The target is a bacterial nucleotidyltransferase.

Target sequence: MNQKKDIRWKLRFQNYSKAFALLRLVIEDNEDILTLSDLEKEGLIKRFEFTLELAWKTLKDKMQEDGIIIDKISPKFILKLAYNSQYISDIEIWMAMINDRNLMSHTYNFANFNKVLKALQDTYYFHLETLYLDFIEQDLNE

Starting minibinder sequence: DEEAAQERLLQQLQQILQENPEEMEEVMDEDLLQEILSEEPVTEYDRQLQEVAREYRAWLRRQGQ

This is the structural model for those sequences.
């Protein structure tokens, strides 16, 4: 019976949806986020990092619910498994997101922040949105 | 729709907590419990979910967790 196995990924997805909505608010209201203040950029970086963290955790929970055996818990392993299991596409972009998050957690450097923010607006946001839309459809279909 | 899905999820959680609270760990591990409780609730669903989470945390504390 599937009575409880959907609950965990759906709870995690609720958190992803909230984080993504906060990210979307800034991205869609600004033509060029590189013109934002330093404080706004720091906030946006945190929103990106939090959304990315919830993305791979939601994928983990969904894959477990679907019966996939997961024996290593790391962002890159989970994303490679999700790609190989056809939950996501464009694995190179997802790996770039993880690499950028790791770079930012080790340095406080606005040149790095601007590079990541440009990638976020130009590329990463689209992939986070695609994941959101895929999961919202699954969540609503019961 | 989204509202109906949220209501079903809350009903499932409330039922688990009422009937078999030990089984809550399968659907709301410590990491997820912390995530739910740490965020500012915006909707009525958010508030109700936090109430379930707080009741589960209270149950855990009564068990000596």
């Amino acid at each position: 019976m599937n009575q409880k196995k959907d609950i965990r990924w759906k709870l995690r997805f609720q958190n992803y949806s909230k984080a993504f909505a906060l990210l979307r608010l800034v991205i869609e209201d600004n033509e060029d986020i590189l013109t934002l203040s330093d404080l706004e950029k720091e906030g946006l970086i945190k929103r990106f990092e939090f959304t990315l963290e919830l993305a791979w955790k939601t994928l983990k929970d969904k894959m477990q619910e679907d019966g996939i055996i997961i024996d290593k818990i790391s962002p890159k392993f989970i994303l490679k498994l999700a790609y190989n299991s056809q939950y996501i596409s464009d694995i190179e972009i997802w790996m770039a997101m993880i690499n950028d998050r790791n770079l930012m957690s080790h340095t406080y450097n606005f040149a790095n922040f601007n590079k990541v923010l440009k990638a976020l607006q130009d590329t990463y946001y689209f992939h986070l949105e695609t994941l959101y839309l895929d999961f919202i459809e699954q969540d609503l279909n019961e | 729709d989204e509202e109906a899905a949220q209501e079903r999820l809350l009903q499932q959680l409330q039922q688990i907590l009422q009937e078999n609270p030990e089984e809550m760990e399968e659907v709301m591990d410590e990491d997820l419990l912390q995530e739910i409780l740490s965020e500012e609730p915006v909707t009525e669903y958010d508030r109700q979910l936090q109430e379930v989470a707080r009741e589960y945390r209270a149950w855990l504390r009564r068990q000596g967790q």

Every structure and binding outcome here is a prediction drawn from a modeled interface, and none is measured.

## Step 1: L9P

Problem: Is L9P expected to increase the binder's affinity over the reference, the best design so far, which for now is the starting sequence?

Solution: No, a decrease is expected. L9, in the binder's first helix, rests against target I7, K10 and L11. Proline lacks leucine's reach and cannot donate a helical backbone hydrogen bond, so it probably harms both packing and helix. The variant cannot be placed reliably on the target, and L9 stays.

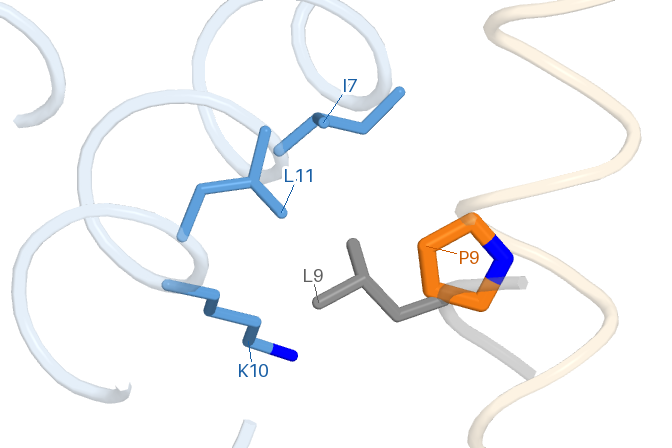
L9P beside target I7, K10 and L11, with the old side chain in gray, the new one in orange and target residues in blue. Throughout, dashed lines are the polar contacts of just the one model drawn; the text goes by what most predictions agree on, which may be fewer bonds.

## Step 2: D31Y

Problem: What is the expected binding outcome of D31Y relative to the reference?

Solution: Binding is likely much impaired. D31, in the binder's third helix, forms salt bridges with target R12 and K57. Tyrosine offers these positive side chains a bulky, uncharged ring, which plausibly explains the loss, though the variant's binding geometry is uncertain. The reference keeps D31.

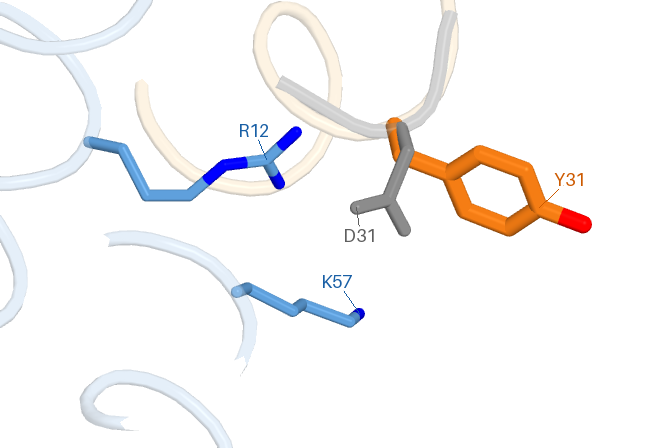
D31Y laid onto the reference pose, with target R12 and K57.

## Step 3: D31W

Problem: Does D31W help predicted binding, hurt it, or leave it alone?

Solution: It hurts, though less severely than tyrosine. Tryptophan is also unable to replace the salt bridges to target R12 and K57, and no dependable complex emerges to explain the gap between the two rings. Both results suggest a preference for a small, negative side chain, and D31 remains.

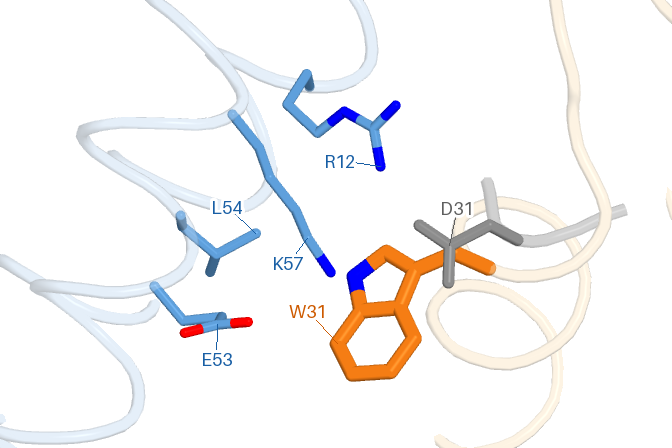
D31W among target R12, E53, L54 and K57.

## Step 4: E23F

Problem: Is it fair to say that the E23F variant outperforms the reference in predicted binding?

Solution: No, it underperforms by a wide margin. E23, in the binder's second helix, makes a salt bridge to K4 in a target loop. The variant's placement is unresolved, but phenylalanine cannot supply that charge pairing, a likely reason for the drop. E23 is retained.

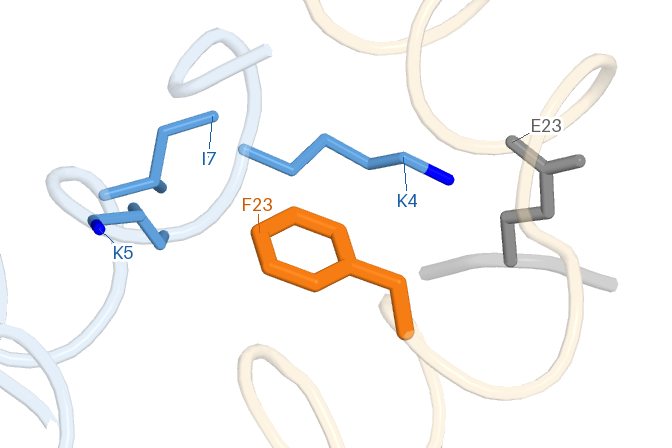
E23F overlaid on the reference pose, near target K4, K5 and I7.

## Step 5: L32A

Problem: What does L32A do to the modeled strength of the complex?

Solution: It weakens it greatly. L32, in the binder's third helix, lies against target L11 and R12. Alanine's lone methyl group probably leaves a gap where leucine covers nonpolar surface, although there is no trustworthy bound structure to confirm it. The reference is unchanged.

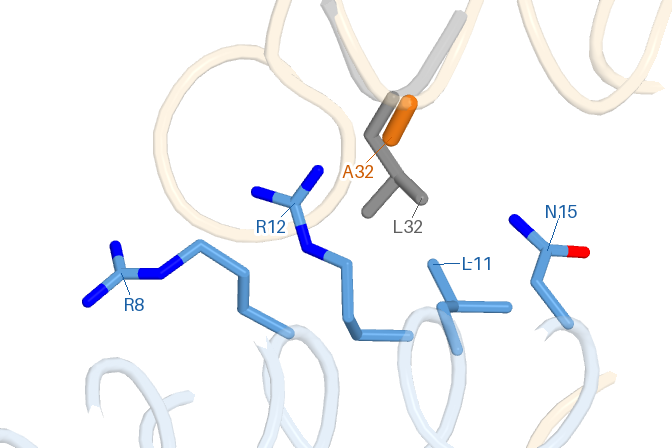
L32A laid onto the reference pose, with target R8, L11, R12 and N15.

## Step 6: L13V

Problem: Is L13V expected to increase the binder's affinity for the target?

Solution: Yes, a large increase is expected. In the binder's first helix, L13 touches target I7 and L11, whereas the shorter V13 touches only L11. Elsewhere, binder Q6 gains contact with target Q14, and binder D29 comes near target D61, a normally unfavorable meeting of like charges.

The smaller side chain may let the helix settle better, but the contacts do not fully explain so large a gain. L13V is carried forward in the new reference.

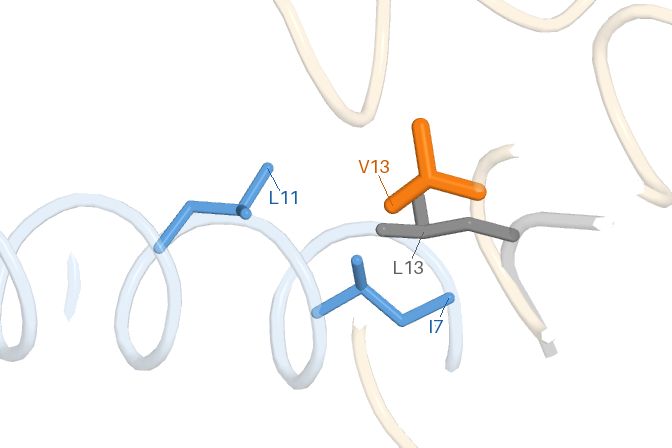
L13V next to target I7 and L11.

## Step 7: L32A with V13 in place

Problem: How is L32A expected to affect binding now that the reference carries V13?

Solution: Binding is again likely to be severely impaired. The substitution removes the side chain that meets target L11 and R12, and the variant finds no convincing position. A loss in both backgrounds suggests that this packing matters with either leucine or valine at binder position 13. L32 stays.

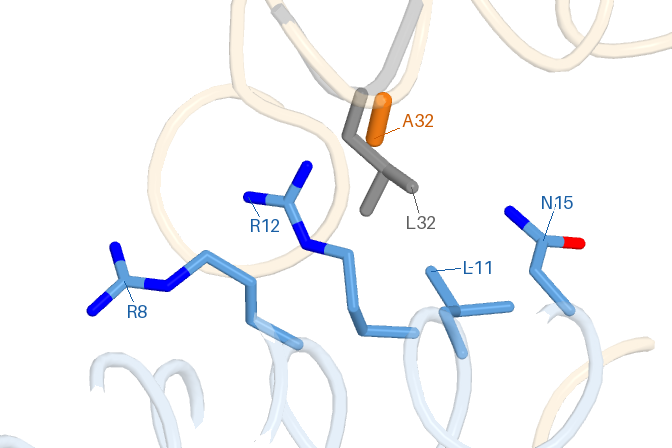
L32A overlaid on the reference pose, beside target R8, L11, R12 and N15.

## Step 8: V27Q

Problem: Is V27Q helpful, harmful or neutral for predicted binding?

Solution: It is very harmful. V27, in the binder's second helix, nestles against target K4 and I7. Glutamine is longer and ends in a polar amide, which may be costly to bury against isoleucine. How this variant would dock is unclear, and V27 is kept.

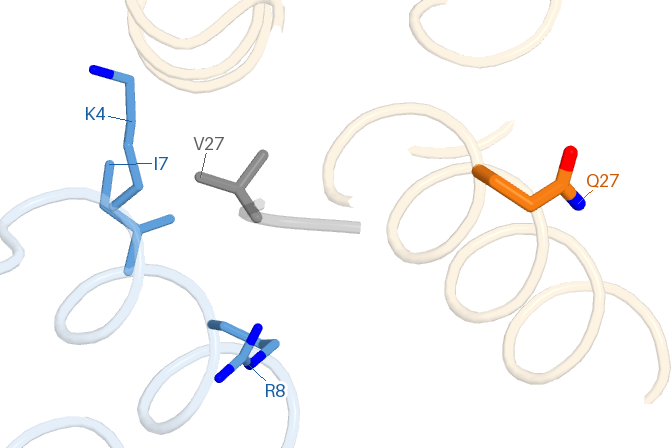
V27Q laid onto the reference pose, with target K4, I7 and R8.

## Step 9: I36K

Problem: Does the I36K variant outperform the reference in computed binding?

Solution: No, it falls far short. I36, in the binder's third helix, only grazes target N15, so direct contact explains little, and the variant has no well-defined placement. Lysine might disturb the binder's own packing or bring positive charge too near a target face already rich in it. I36 remains.

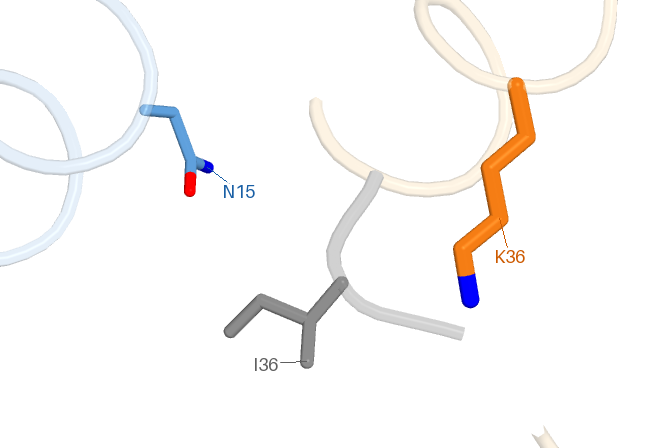
I36K overlaid on the reference pose, near target N15.

## Step 10: E2I

Problem: What does E2I do to the predicted strength of the complex?

Solution: It strengthens it. E2, at the start of the binder's first helix, merely brushes target Q14. Isoleucine instead settles against target I136, a nonpolar pairing that plausibly extends the interface. Farther away, binder E40 gains a backbone hydrogen bond to target K18. E2I joins L13V in the reference.

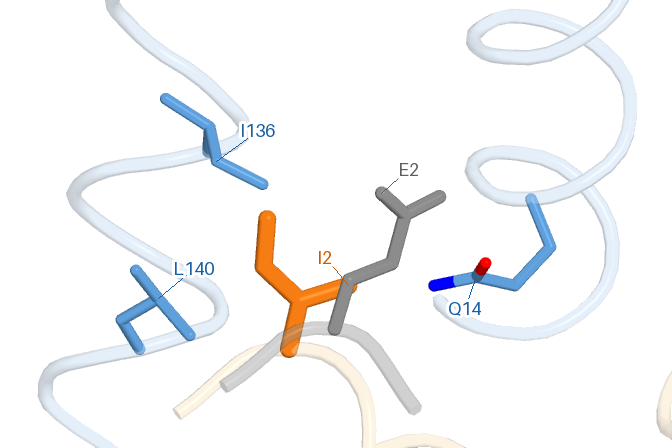
E2I with target Q14, I136 and L140.

## Step 11: V27F

Problem: Is V27F expected to raise affinity for the target?

Solution: No, a large decrease is expected. Phenylalanine preserves the nonpolar character of binder V27, but its ring may not fit against target K4 and I7, and the bound arrangement becomes uncertain. Together with V27Q, this suggests a site suited to a compact side chain. Valine stays.

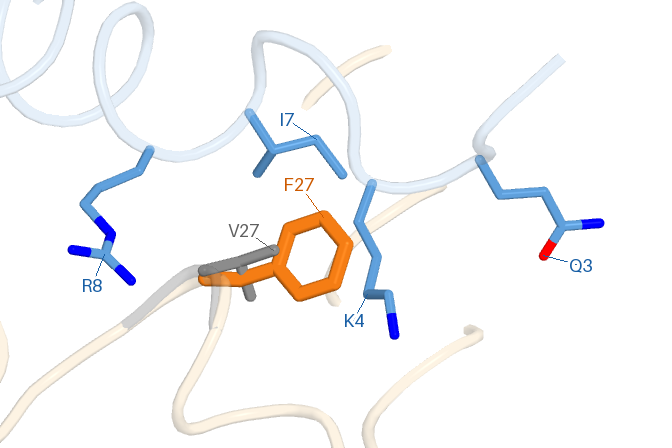
V27F laid onto the reference pose, among target Q3, K4, I7 and R8.

## Step 12: E39V

Problem: What binding outcome is expected for E39V relative to the reference?

Solution: Binding is likely comparable. E39, in a binder loop, forms a salt bridge with target K18 and leans on target F50. Valine gives up both but packs against K18, while binder E35 gains packing with target N15. The gains and losses seem to cancel, and the substitution is not adopted.

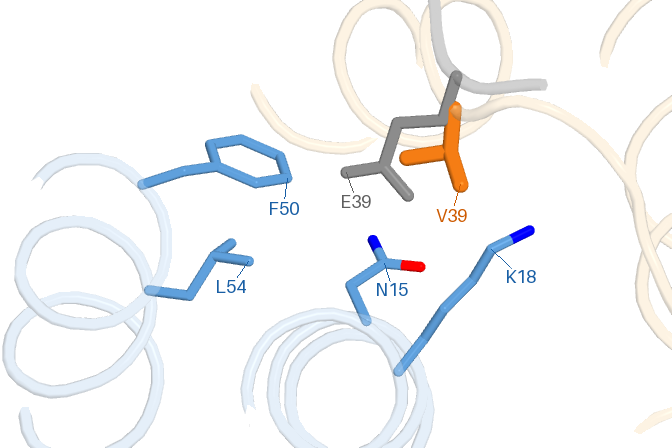
E39V beside target N15, K18, F50 and L54.

## Step 13: E26Y

Problem: Does E26Y help, hurt or make no difference to modeled binding?

Solution: It hurts badly. E26, in the binder's second helix, lies along target K4, forms a salt bridge with it and makes a backbone hydrogen bond to target R8. Tyrosine manages only a glancing contact with R8.

The binder also shifts, losing the packing of its I2 against target I136 and the hydrogen bonds from its E35 and E40 to target N15 and K18, respectively. E26 may therefore help align the whole interface, and it is kept.

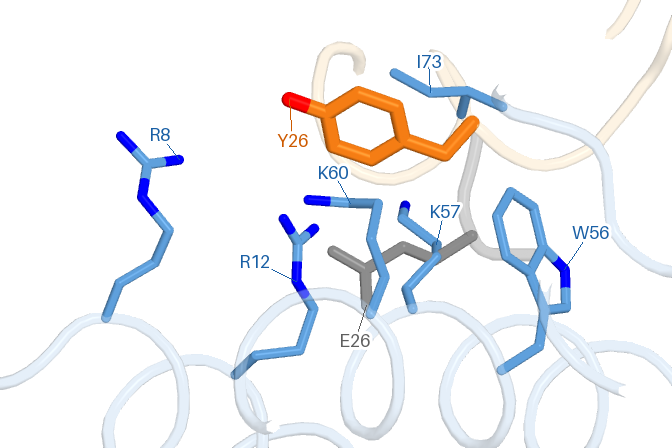
E26Y with the old binder laid onto the new pose, near target R8, R12, W56, K57, K60 and I73.

## Step 14: P41E

Problem: Is it fair to say that P41E beats the reference in predicted binding?

Solution: No, it does far worse. P41, in a binder loop, hardly reaches target K18, and the variant cannot be positioned with confidence, so contacts offer little explanation. Proline's rigidity may hold the loop in a shape that presents neighboring residues to that lysine. P41 is retained.

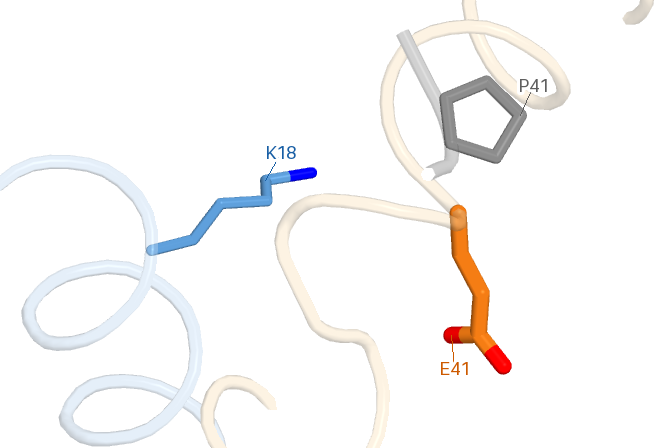
P41E overlaid on the reference pose, with target K18.

## Step 15: E39M

Problem: What does E39M do to the computed strength of the complex?

Solution: It strengthens it. The binder loop loses its salt bridge to target K18, but methionine's long, flexible side chain lies across target N15, K18 and F50. Binder E35 also gains packing with target N15, as it does with E39V, where there is no net benefit.

The likelier advantage is reach, since methionine keeps the F50 contact that valine loses and extends to N15 as well. E39M enters the reference alongside E2I and L13V.

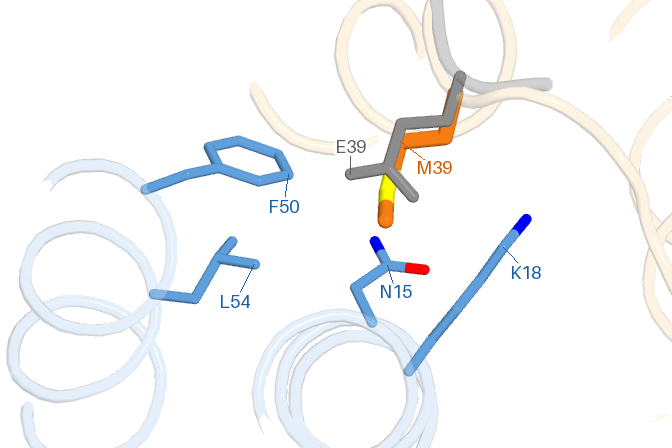
E39M among target N15, K18, F50 and L54.

## Step 16: Q48R

Problem: Is Q48R expected to increase the binder's affinity?

Solution: No, essentially no change is expected. At this position in the binder's fourth helix, neither glutamine nor arginine makes a lasting contact with the target, so the added charge appears to matter little. Q48 stays.

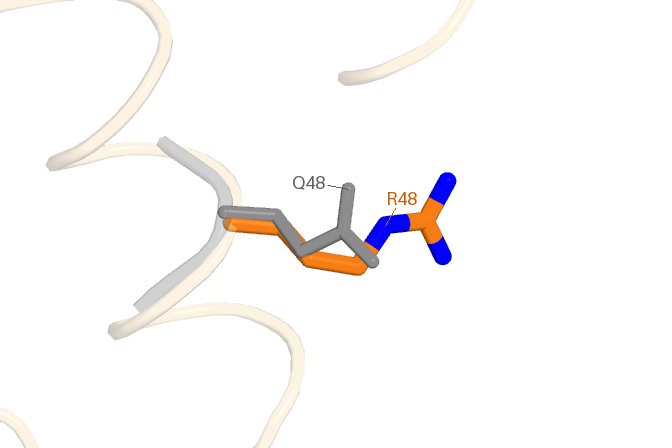
Q48R, with no target residue close enough to be drawn.

## Step 17: E40Q

Problem: How is E40Q expected to bind relative to the reference?

Solution: It is likely comparable. Both glutamate and glutamine at this binder loop position make a backbone hydrogen bond to target K18, an interaction that apparently does not need the negative charge. The reference keeps E40.

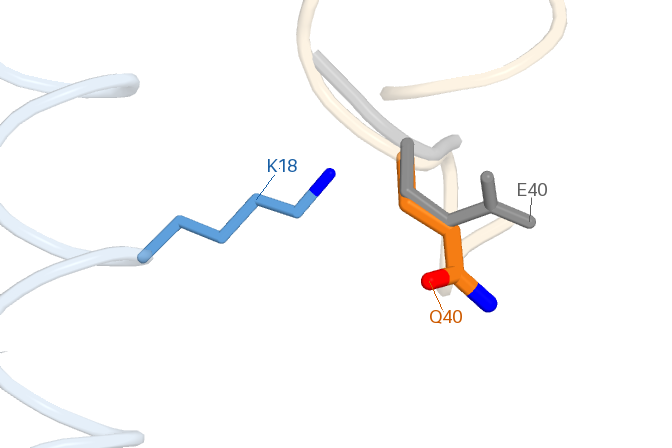
E40Q next to target K18.

## Step 18: E26D

Problem: Is E26D helpful, harmful or neutral for predicted binding?

Solution: It is neutral. In the current reference, binder E26 touches target K4 and makes a backbone hydrogen bond to target R8. Aspartate preserves both and adds a salt bridge to K4, while binder I16 loses its contact with that lysine. The trade appears even, and E26 remains.

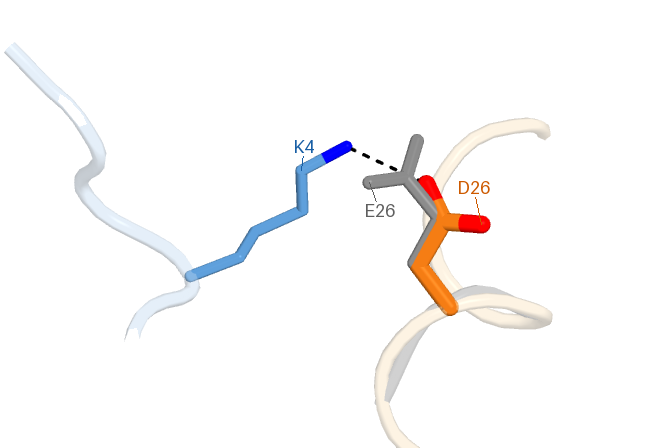
E26D beside target K4.

## The resulting design

The best design in the series carries E2I, L13V and E39M. It is predicted to bind far better than the start, and its interface is modeled with confidence.

Final sequence: DIEAAQERLLQQVQQILQENPEEMEEVMDEDLLQEILSMEPVTEYDRQLQEVAREYRAWLRRQGQ

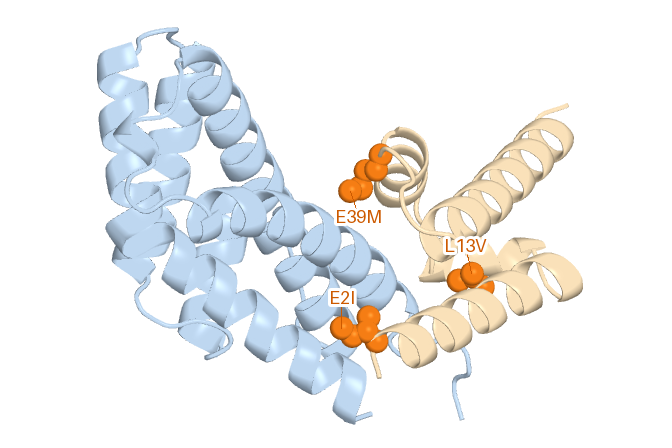
The whole final complex, with the target in pale blue, the binder in pale orange and the side chains that differ from the start as orange spheres.

## What this target wants

The predictions favor well-fitted nonpolar side chains over target I7 and L11. On the binder, that means leucine at 9 and 32 and the more compact valine at 13 and 27. They also favor extending the packing, with binder I2 reaching target I136 and binder M39 spanning target N15, K18 and F50.

Around this patch, the models pair acidic binder residues with the target's positive ones: E23 with K4, D31 with R12 and K57, E35 with R12, and D46 with K18. Either glutamate or aspartate serves at binder position 26, while E40Q and Q48R make little difference.

The predictions argue against aromatic rings at binder positions 23, 26, 27 and 31, glutamine at 27, alanine at 32 and proline at 9. They also favor keeping binder I36 and P41, where charged replacements are costly even though the original residues scarcely touch the target.